# Side-chain requirements at a nanobody interface with a DUF3828 protein

## The target and its site

The target was a DUF3828 domain-containing protein from the bacterium Ornithobacterium rhinotracheale, and the sequence used may represent a single domain of it. Its site consisted mostly of loops, with some helical and strand residues, and mixed acidic side chains with hydrophobic ones.

Target sequence: MIKKLSFVLFSCLIFGQQSQNLEEKFIKEFYVSYMNDDKIDLSNYMSRSLINKINQAQKTLDFSYITRSQDITNDMLKSIEVKKLSNKWYQVNYYSIFNKDTTFFKIPLKISKGNHLKIVDIAAPKKLSNKK

Starting nanobody (VHH): EVQLVESGGGLVQPGGSLRLSCAASGRTFSSYHMGWFRQAPGQEREFVALINRRGTSTDYSDSAKGRFTISRDNAKNTVYLQMNSLKPEDTGVYFCAAILFYSVNPQYWGQGTQVTVSS

The predicted pose of the binder on its target:
Amino acid sequence: MIKKLSFVLFSCLIFGQQSQNLEEKFIKEFYVSYMNDDKIDLSNYMSRSLINKINQAQKTLDFSYITRSQDITNDMLKSIEVKKLSNKWYQVNYYSIFNKDTTFFKIPLKISKGNHLKIVDIAAPKKLSNKK
Amino acid sequence: EVQLVESGGGLVQPGGSLRLSCAASGRTFSSYHMGWFRQAPGQEREFVALINRRGTSTDYSDSAKGRFTISRDNAKNTVYLQMNSLKPEDTGVYFCAAILFYSVNPQYWGQGTQVTVSS
């Protein structure tokens, strides 16, 4: 009984079962999984239209549309935070440190609250919005 | 930018074994999927083996399955290909390749190491 109670408390701390913001947890879990596991099935997290948009944009980018980076580092993984911006809009924040310089990443994205949570938009990188 | 240097090629009899190594230098080796490809004279470069960034998943060509094993050591920035039960058809230049985690095609290639299986 005591071991089961400790397990429940540990699970709550890890998964945030008492959290009031399921959307932020969903987004953080996606970015953590994406940065850790290259075999992630994007269709479990994103709309088909968004996957198609990203695949097309990726043909002209020399960095990841999803992460805004060429690399994945432990600093990025350890610093992932998600905050709500407005109705259905959220922002994923993280940073990387290179040669004492810190680069900050701020990525707005939109959630659909239908039967299942889905990421339906990730803001285009500035490089795409400034050209063509 | 990533630089890749293969080693461990050589001349071996059919049924023999070789272990290829690929030393990587540059940024963030653990951000790349790593692959081995080979090219026989007069043929196109063909896929042999692939290992994901973390070394938790591998894929092989039909000709490599059961005989070859790809592995990586991210602490040493090195990827390996253990080749067993070698056949004359395995003869060729073996190339190490790095694939960025957001890409489907190799972006960086080594210069290659010759493997010759002499009957």

All structures and changes in binding described here were computed by a model, and none was measured. Residues were numbered sequentially along each chain, without an antibody numbering scheme. Each candidate was made from, and compared with, the parent sequence, meaning the best design at that point.

In the starting complex, the binder's CDR1 loop lay against target Asp71 and Ile72 and also reached Asp38. CDR2 formed hydrogen bonds along the target stretch from Met35 to Lys39, while CDR3 met Tyr34 and residues between Gln58 and Ile72.

## CDR1 and the neighbouring edge of CDR3

Mutating binder Ser31 to Lys, in CDR1, was predicted to impair binding. The serine had rested against target Asp71 and hydrogen-bonded to the backbone of Ile72, whereas the lysine candidate could not be placed reliably on the target. Although lysine complements aspartate in charge, its length may have been unsuitable for so close an approach.

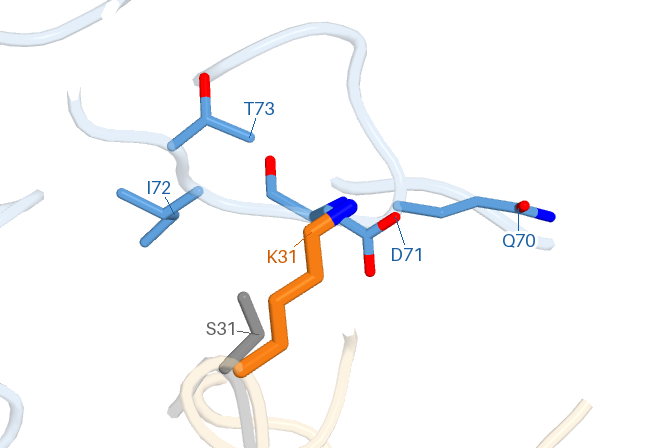
Binder Ser31 to Lys, overlaid on the parent's pose, with the old side chain in gray, the new one in orange, and target Gln70, Asp71, Ile72 and Thr73 in blue. Dashes in these pictures mark polar contacts in a single prediction; only those that persist from model to model count as bonds in the text.

Changing Leu100 to Arg in CDR3 made the nanobody more likely to bind, by the model, and this candidate became the parent sequence. Both side chains only grazed target Gln70, so direct contacts did not explain the gain. A positive charge may simply have suited the acidic surroundings better than leucine did.

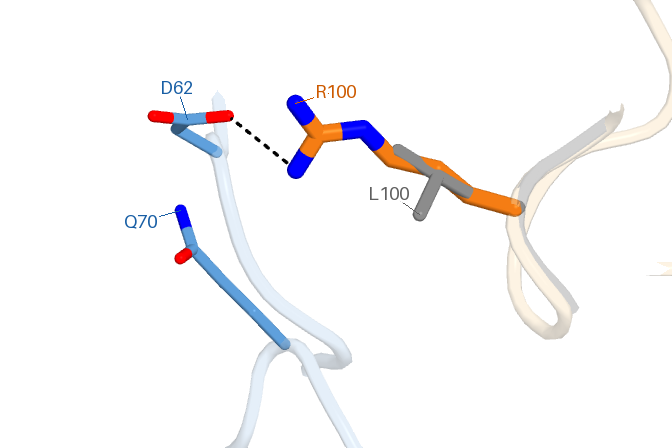
Binder Leu100 to Arg, shown with target Asp62 and Gln70.

With His33 to Tyr in CDR1, the model judged the nanobody less likely to bind. The histidine, which had contacted target Asp38 in the starting complex, only brushed Asp37 in the current parent. Tyrosine lay against Asp37 and formed a hydrogen bond with it. These added contacts did not account for the poorer result, and histidine was retained.

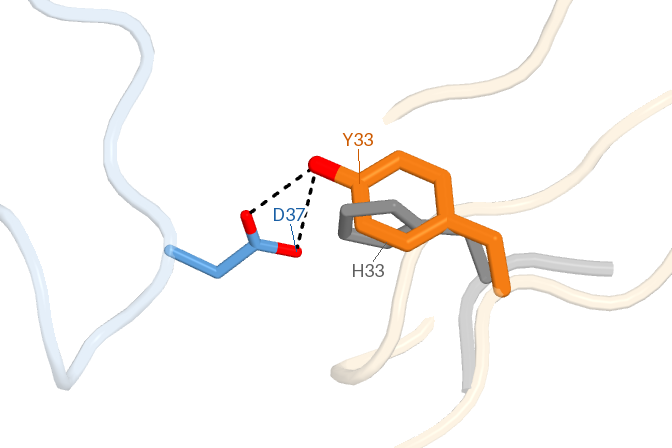
Binder His33 to Tyr, beside target Asp37.

## CDR3 and CDR2 around target Ile72

The CDR3 mutation Phe101 to Leu was predicted to impair binding severely. The phenylalanine had nestled among target Tyr34, Ser64, Thr67, Asp71 and Ile72, and with leucine the model found no dependable arrangement of the complex. Leucine is hydrophobic but smaller and branched, which suggested that nonpolar character alone could not replace the ring.

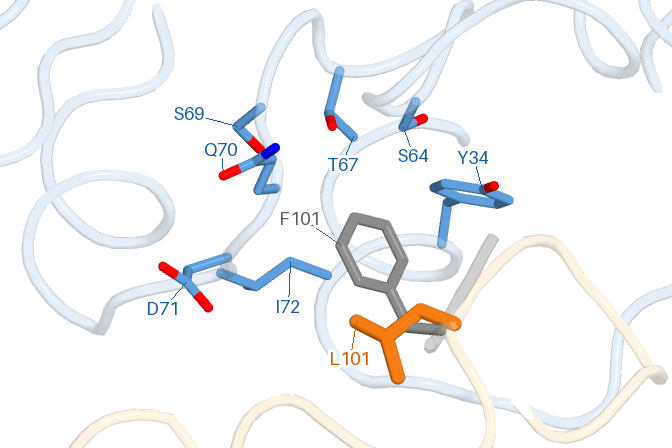
Binder Phe101 to Leu, overlaid on the parent's pose, among target Tyr34, Ser64, Thr67 and Ser69 through Ile72.

A candidate carrying Phe101 to Gln was far less likely to bind, by the model. Its position on the target was uncertain, so no new contacts could be assigned. A flexible polar amide would probably pay a cost for shedding water beside target Tyr34 and Ile72, without supplying the broad surface of a phenyl ring.

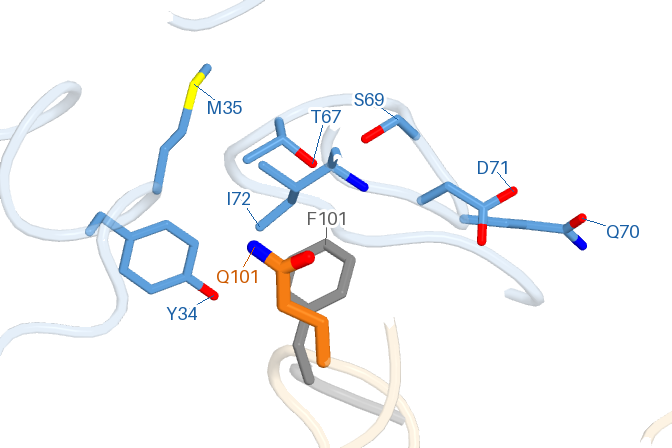
Binder Phe101 to Gln, overlaid on the parent's pose, with target Tyr34, Met35, Thr67 and Ser69 through Ile72.

For Phe101 to His, the prediction was again a large impairment of binding. The well-defined packing of the parent gave way to a complex that could not be modelled with confidence. Histidine is flat and aromatic, but also smaller and more polar than phenylalanine, so aromaticity by itself appeared insufficient.

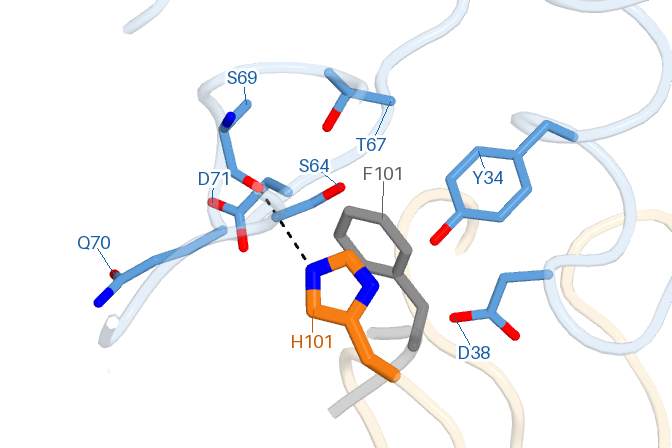
Binder Phe101 to His, with target Tyr34, Asp38, Ser64, Thr67 and Ser69 through Asp71.

In CDR2, Arg53 to Leu left the nanobody much less likely to bind, by the model. The arginine had hydrogen-bonded to the backbone of target Met35 and lain against Asp37 and Ile72, while its own backbone bonded to Asp37. No reliable placement emerged for the leucine candidate, whose shorter side chain may have been unable to span this surface.

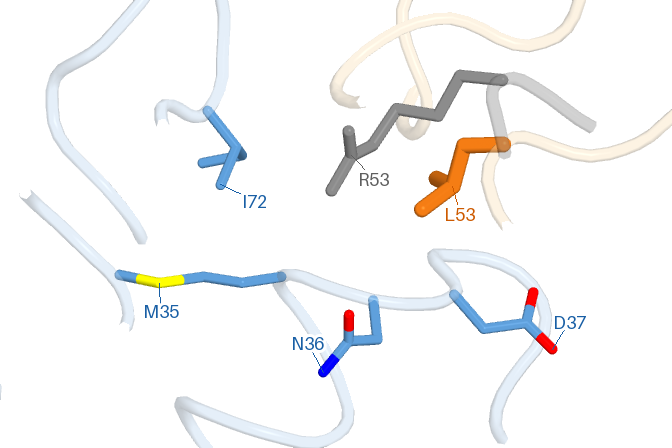
Binder Arg53 to Leu, with target Met35, Asp37, Asn36 and Ile72.

At the same position, Arg53 to Phe left predicted binding essentially unchanged. The ring settled against target Met35 and Ile72 without the arginine's hydrogen bonds, and the neighbouring binder residue Arg54 took over the bond to the Met35 backbone. Taken with the leucine result, this suggested that reach and a flat surface, which arginine and phenylalanine share, mattered more here than charge. The parent sequence kept Arg53.

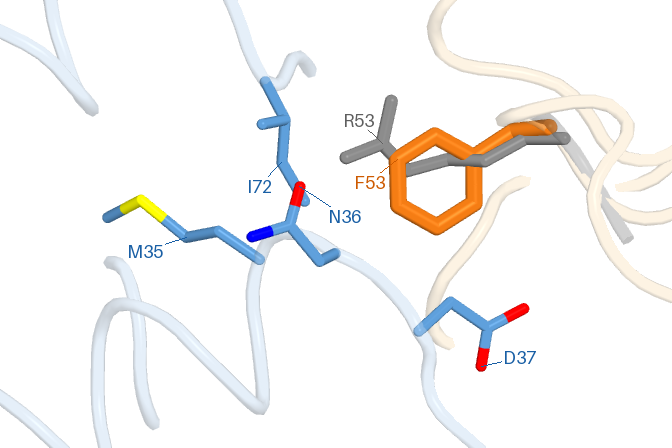
Binder Arg53 to Phe, with target Met35, Asn36, Asp37 and Ile72.

Back in CDR3, Phe101 to Met was predicted to impair binding greatly. Methionine is comparable in bulk and can adapt to many nonpolar cavities, yet it yielded no trustworthy complex. Across the four replacements, the simplest inference was that the surface around target Tyr34 and Ile72 needed size, flatness and hydrophobicity together. Phe101 stayed in place.

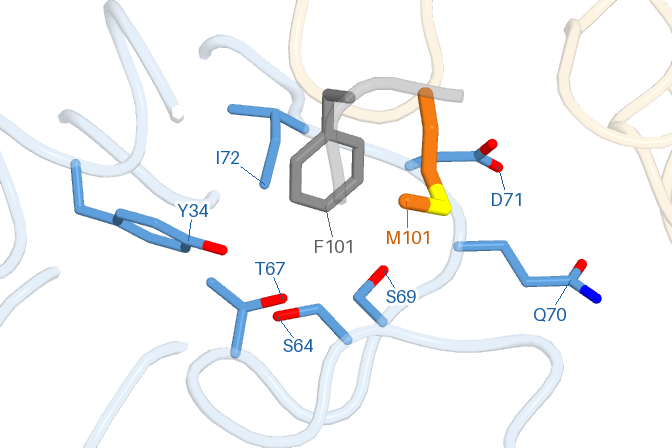
Binder Phe101 to Met, among target Tyr34, Ser64, Thr67 and Ser69 through Ile72.

## The target loop from Asp37 to Lys39

The CDR1 mutation His33 to Arg was predicted to improve binding. Where histidine had made only glancing contact with target Asp37, arginine packed against it and formed a salt bridge. Tyrosine had also reached this aspartate and had fared worse than histidine, so the benefit probably lay in pairing the carboxylate with a charged guanidinium group. Arg33 joined Arg100 in the parent sequence.

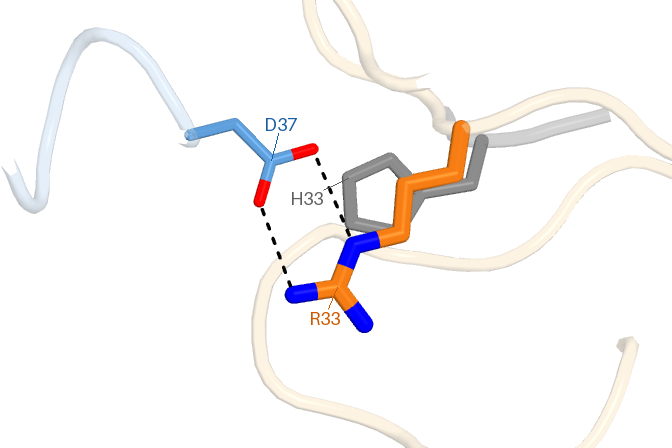
Binder His33 to Arg, beside target Asp37.

When Asp59 was changed to Leu in CDR2, the model found the nanobody far less likely to bind. The aspartate had formed a salt bridge with target Lys39, and the candidate lacking it had no well-determined position on the target. Leucine is similarly branched but cannot balance a positive charge, which pointed to this ion pair as an important support for the interface.

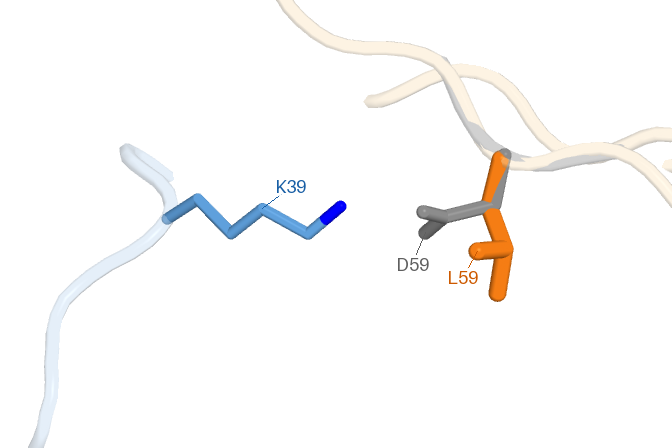
Binder Asp59 to Leu, overlaid on the parent's pose, beside target Lys39.

Nearby in CDR2, Ser57 to Ala brought a large predicted impairment of binding. The serine had scarcely met target Lys39 in the parent, yet the alanine candidate could not be positioned with any certainty. So slight a contact did not explain the size of the effect. Ser57 had hydrogen-bonded to Lys39 in the starting complex, and its hydroxyl may have mattered either there or in shaping the binder's own loop. Both Ser57 and Asp59 were retained.

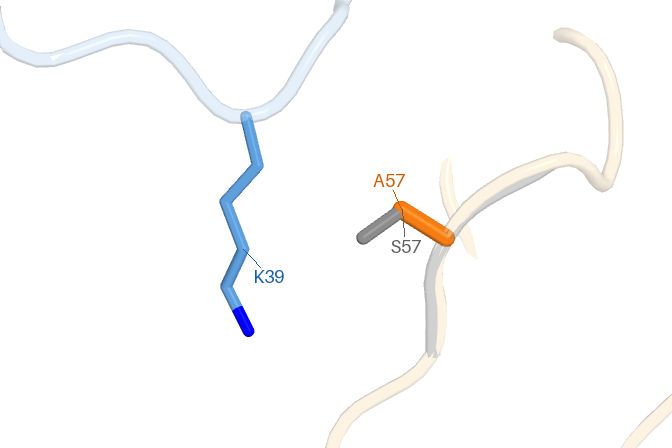
Binder Ser57 to Ala, overlaid on the parent's pose, beside target Lys39.

Exchanging Arg33 for Lys in CDR1 made binding less likely, by the model. Lysine held no persistent contact with the target, so the salt bridge to Asp37 disappeared, as did the backbone hydrogen bond from binder Arg53 to that residue. Positive charge alone was apparently not enough, and the longer reach and forked end of arginine probably made the pairing possible. Arginine remained in the parent sequence.

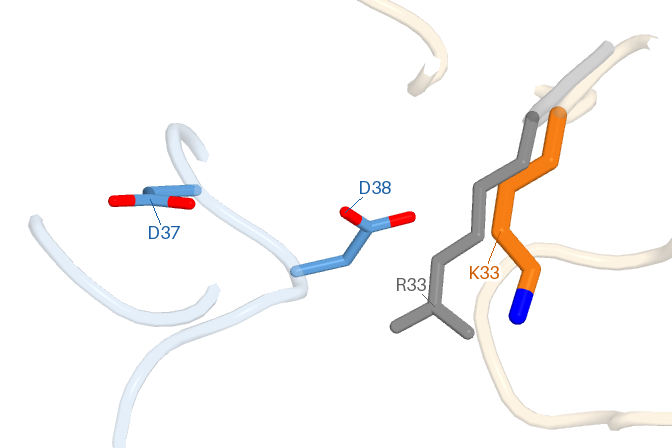
Binder Arg33 to Lys, with target Asp37 and Asp38.

The model predicted that Asn52 to Tyr, in CDR2, would improve binding. Asparagine had touched target Asp37 and hydrogen-bonded to its backbone, whereas tyrosine gave up that bond and lay across both Asp37 and Lys39. Elsewhere, binder Thr56 gained a hydrogen bond to target Asp38, binder Ser57 packed against Lys39, and binder Arg100 formed a salt bridge with Asp71. In exchange, binder Arg27 lost its salt bridge to Asp71 and binder Arg53 its backbone bond to Asp37. The gain may therefore have reflected a resettling of the interface as well as the broader ring. Tyr52 was carried forward.

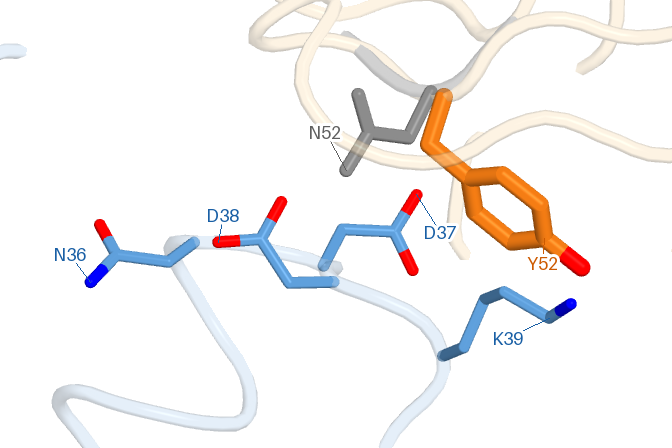
Binder Asn52 to Tyr, with target Asn36, Asp37, Asp38 and Lys39.

## The surface at target Gln70 and Asp71

In CDR1, Ser31 to His gave a candidate that was less likely to bind, by the model. Histidine stayed against target Asp71 and added a hydrogen bond to it, but lacked the serine's bond to the Ile72 backbone. Binder Thr28 also lost its packing against Asp71, and binder Thr56 its bond to Asp38. As with lysine, a larger residue seemed to disturb a close fit, and serine was kept.

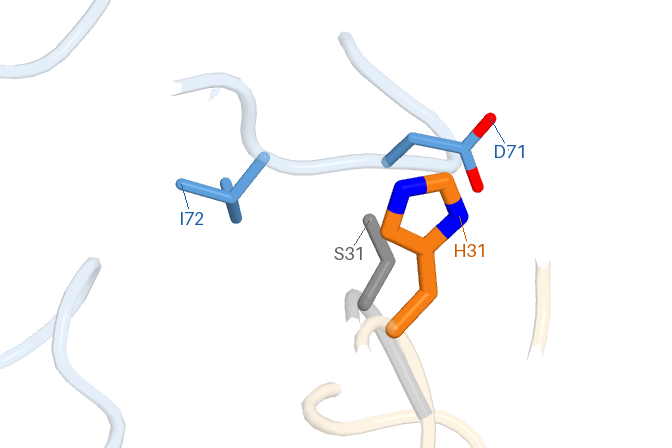
Binder Ser31 to His, with target Asp71 and Ile72.

Mutation of Arg100 to Phe in CDR3 was predicted to impair binding and was not adopted. In this parent, arginine lay along target Gln70, hydrogen-bonded to its backbone and paired with Asp71, while phenylalanine made no lasting contact. Leucine had also been less favorable than arginine, consistent with a polar, acidic patch that offered little to hydrophobic side chains.

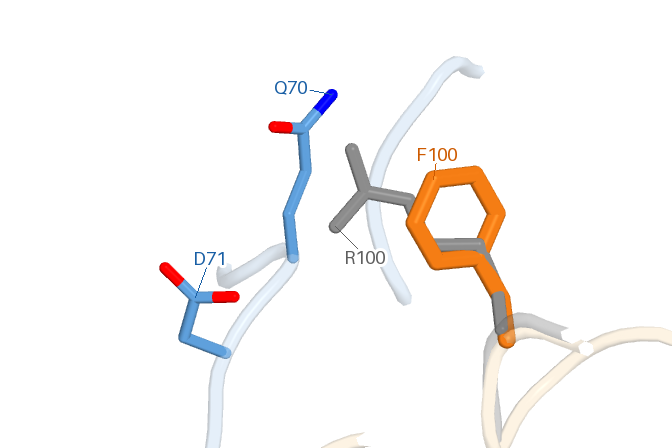
Binder Arg100 to Phe, with target Gln70 and Asp71.

## The flank of CDR2

With Thr58 to Val, the nanobody was about as likely to bind as its parent, by the model. Both residues made only marginal contact with target Lys39. Valine preserves the shape of threonine while replacing its hydroxyl with a methyl group, so that hydroxyl appeared to contribute little. The parent sequence was left unchanged.

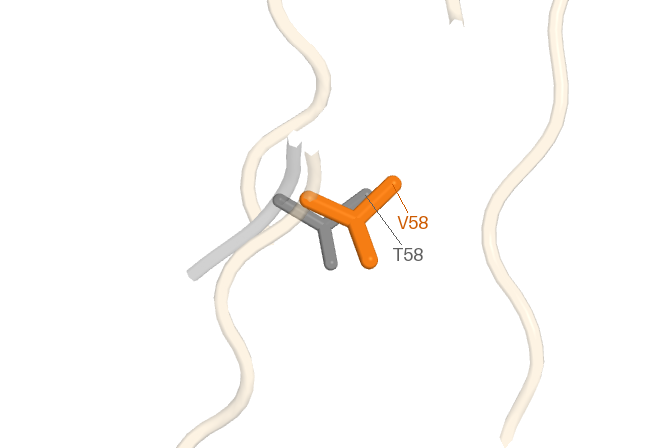
Binder Thr58 to Val, with no target residue close enough to be drawn.

## The interface as a whole

The best design combined His33 to Arg, Asn52 to Tyr and Leu100 to Arg. By the model, it was far more likely to bind than the starting nanobody, and its interface was predicted with confidence.

Final sequence: EVQLVESGGGLVQPGGSLRLSCAASGRTFSSYRMGWFRQAPGQEREFVALIYRRGTSTDYSDSAKGRFTISRDNAKNTVYLQMNSLKPEDTGVYFCAAIRFYSVNPQYWGQGTQVTVSS

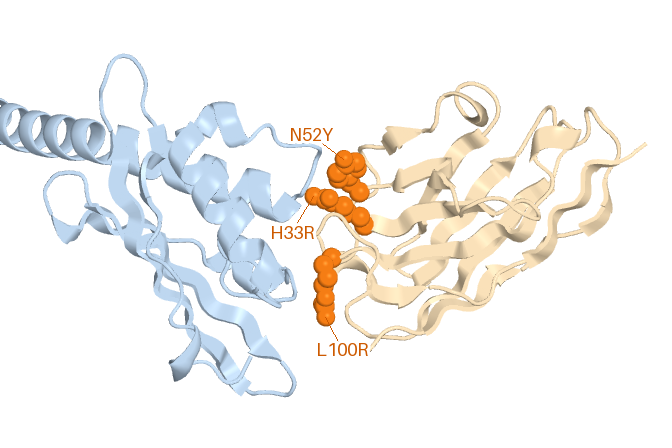
The final complex, with the target in pale blue, the binder in pale orange, and the side chains that differ from the start as orange spheres.

The predictions favored a binder with an aromatic centre in CDR3. Binder Phe101 sat among target Tyr34, Ser64, Thr67, Asp71 and Ile72, and tolerated none of the aliphatic or polar replacements tried. Beside it, binder Tyr102 covered target Gln58, Asp62 through Ser64, and Gln70, while binder Arg27 reached Phe98 and Asn99, although neither was tested by mutation.

Around this centre, the model preferred charges matched to their local partners: arginine at binder position 33 for target Asp37, arginine at 100 for Gln70 and Asp71, and aspartate at 59 for Lys39. It also favored tyrosine at binder position 52 across Asp37 and Lys39, a large side chain with a flat end at 53, and serines at 31 and 57. Position 58 accepted threonine or valine alike.

By the same predictions, the changes to avoid in the binder were replacing Phe101, enlarging Ser31, removing the hydroxyl of Ser57, placing leucine at 53, using lysine or tyrosine at 33, and putting hydrophobic residues in place of the charges at 59 and 100.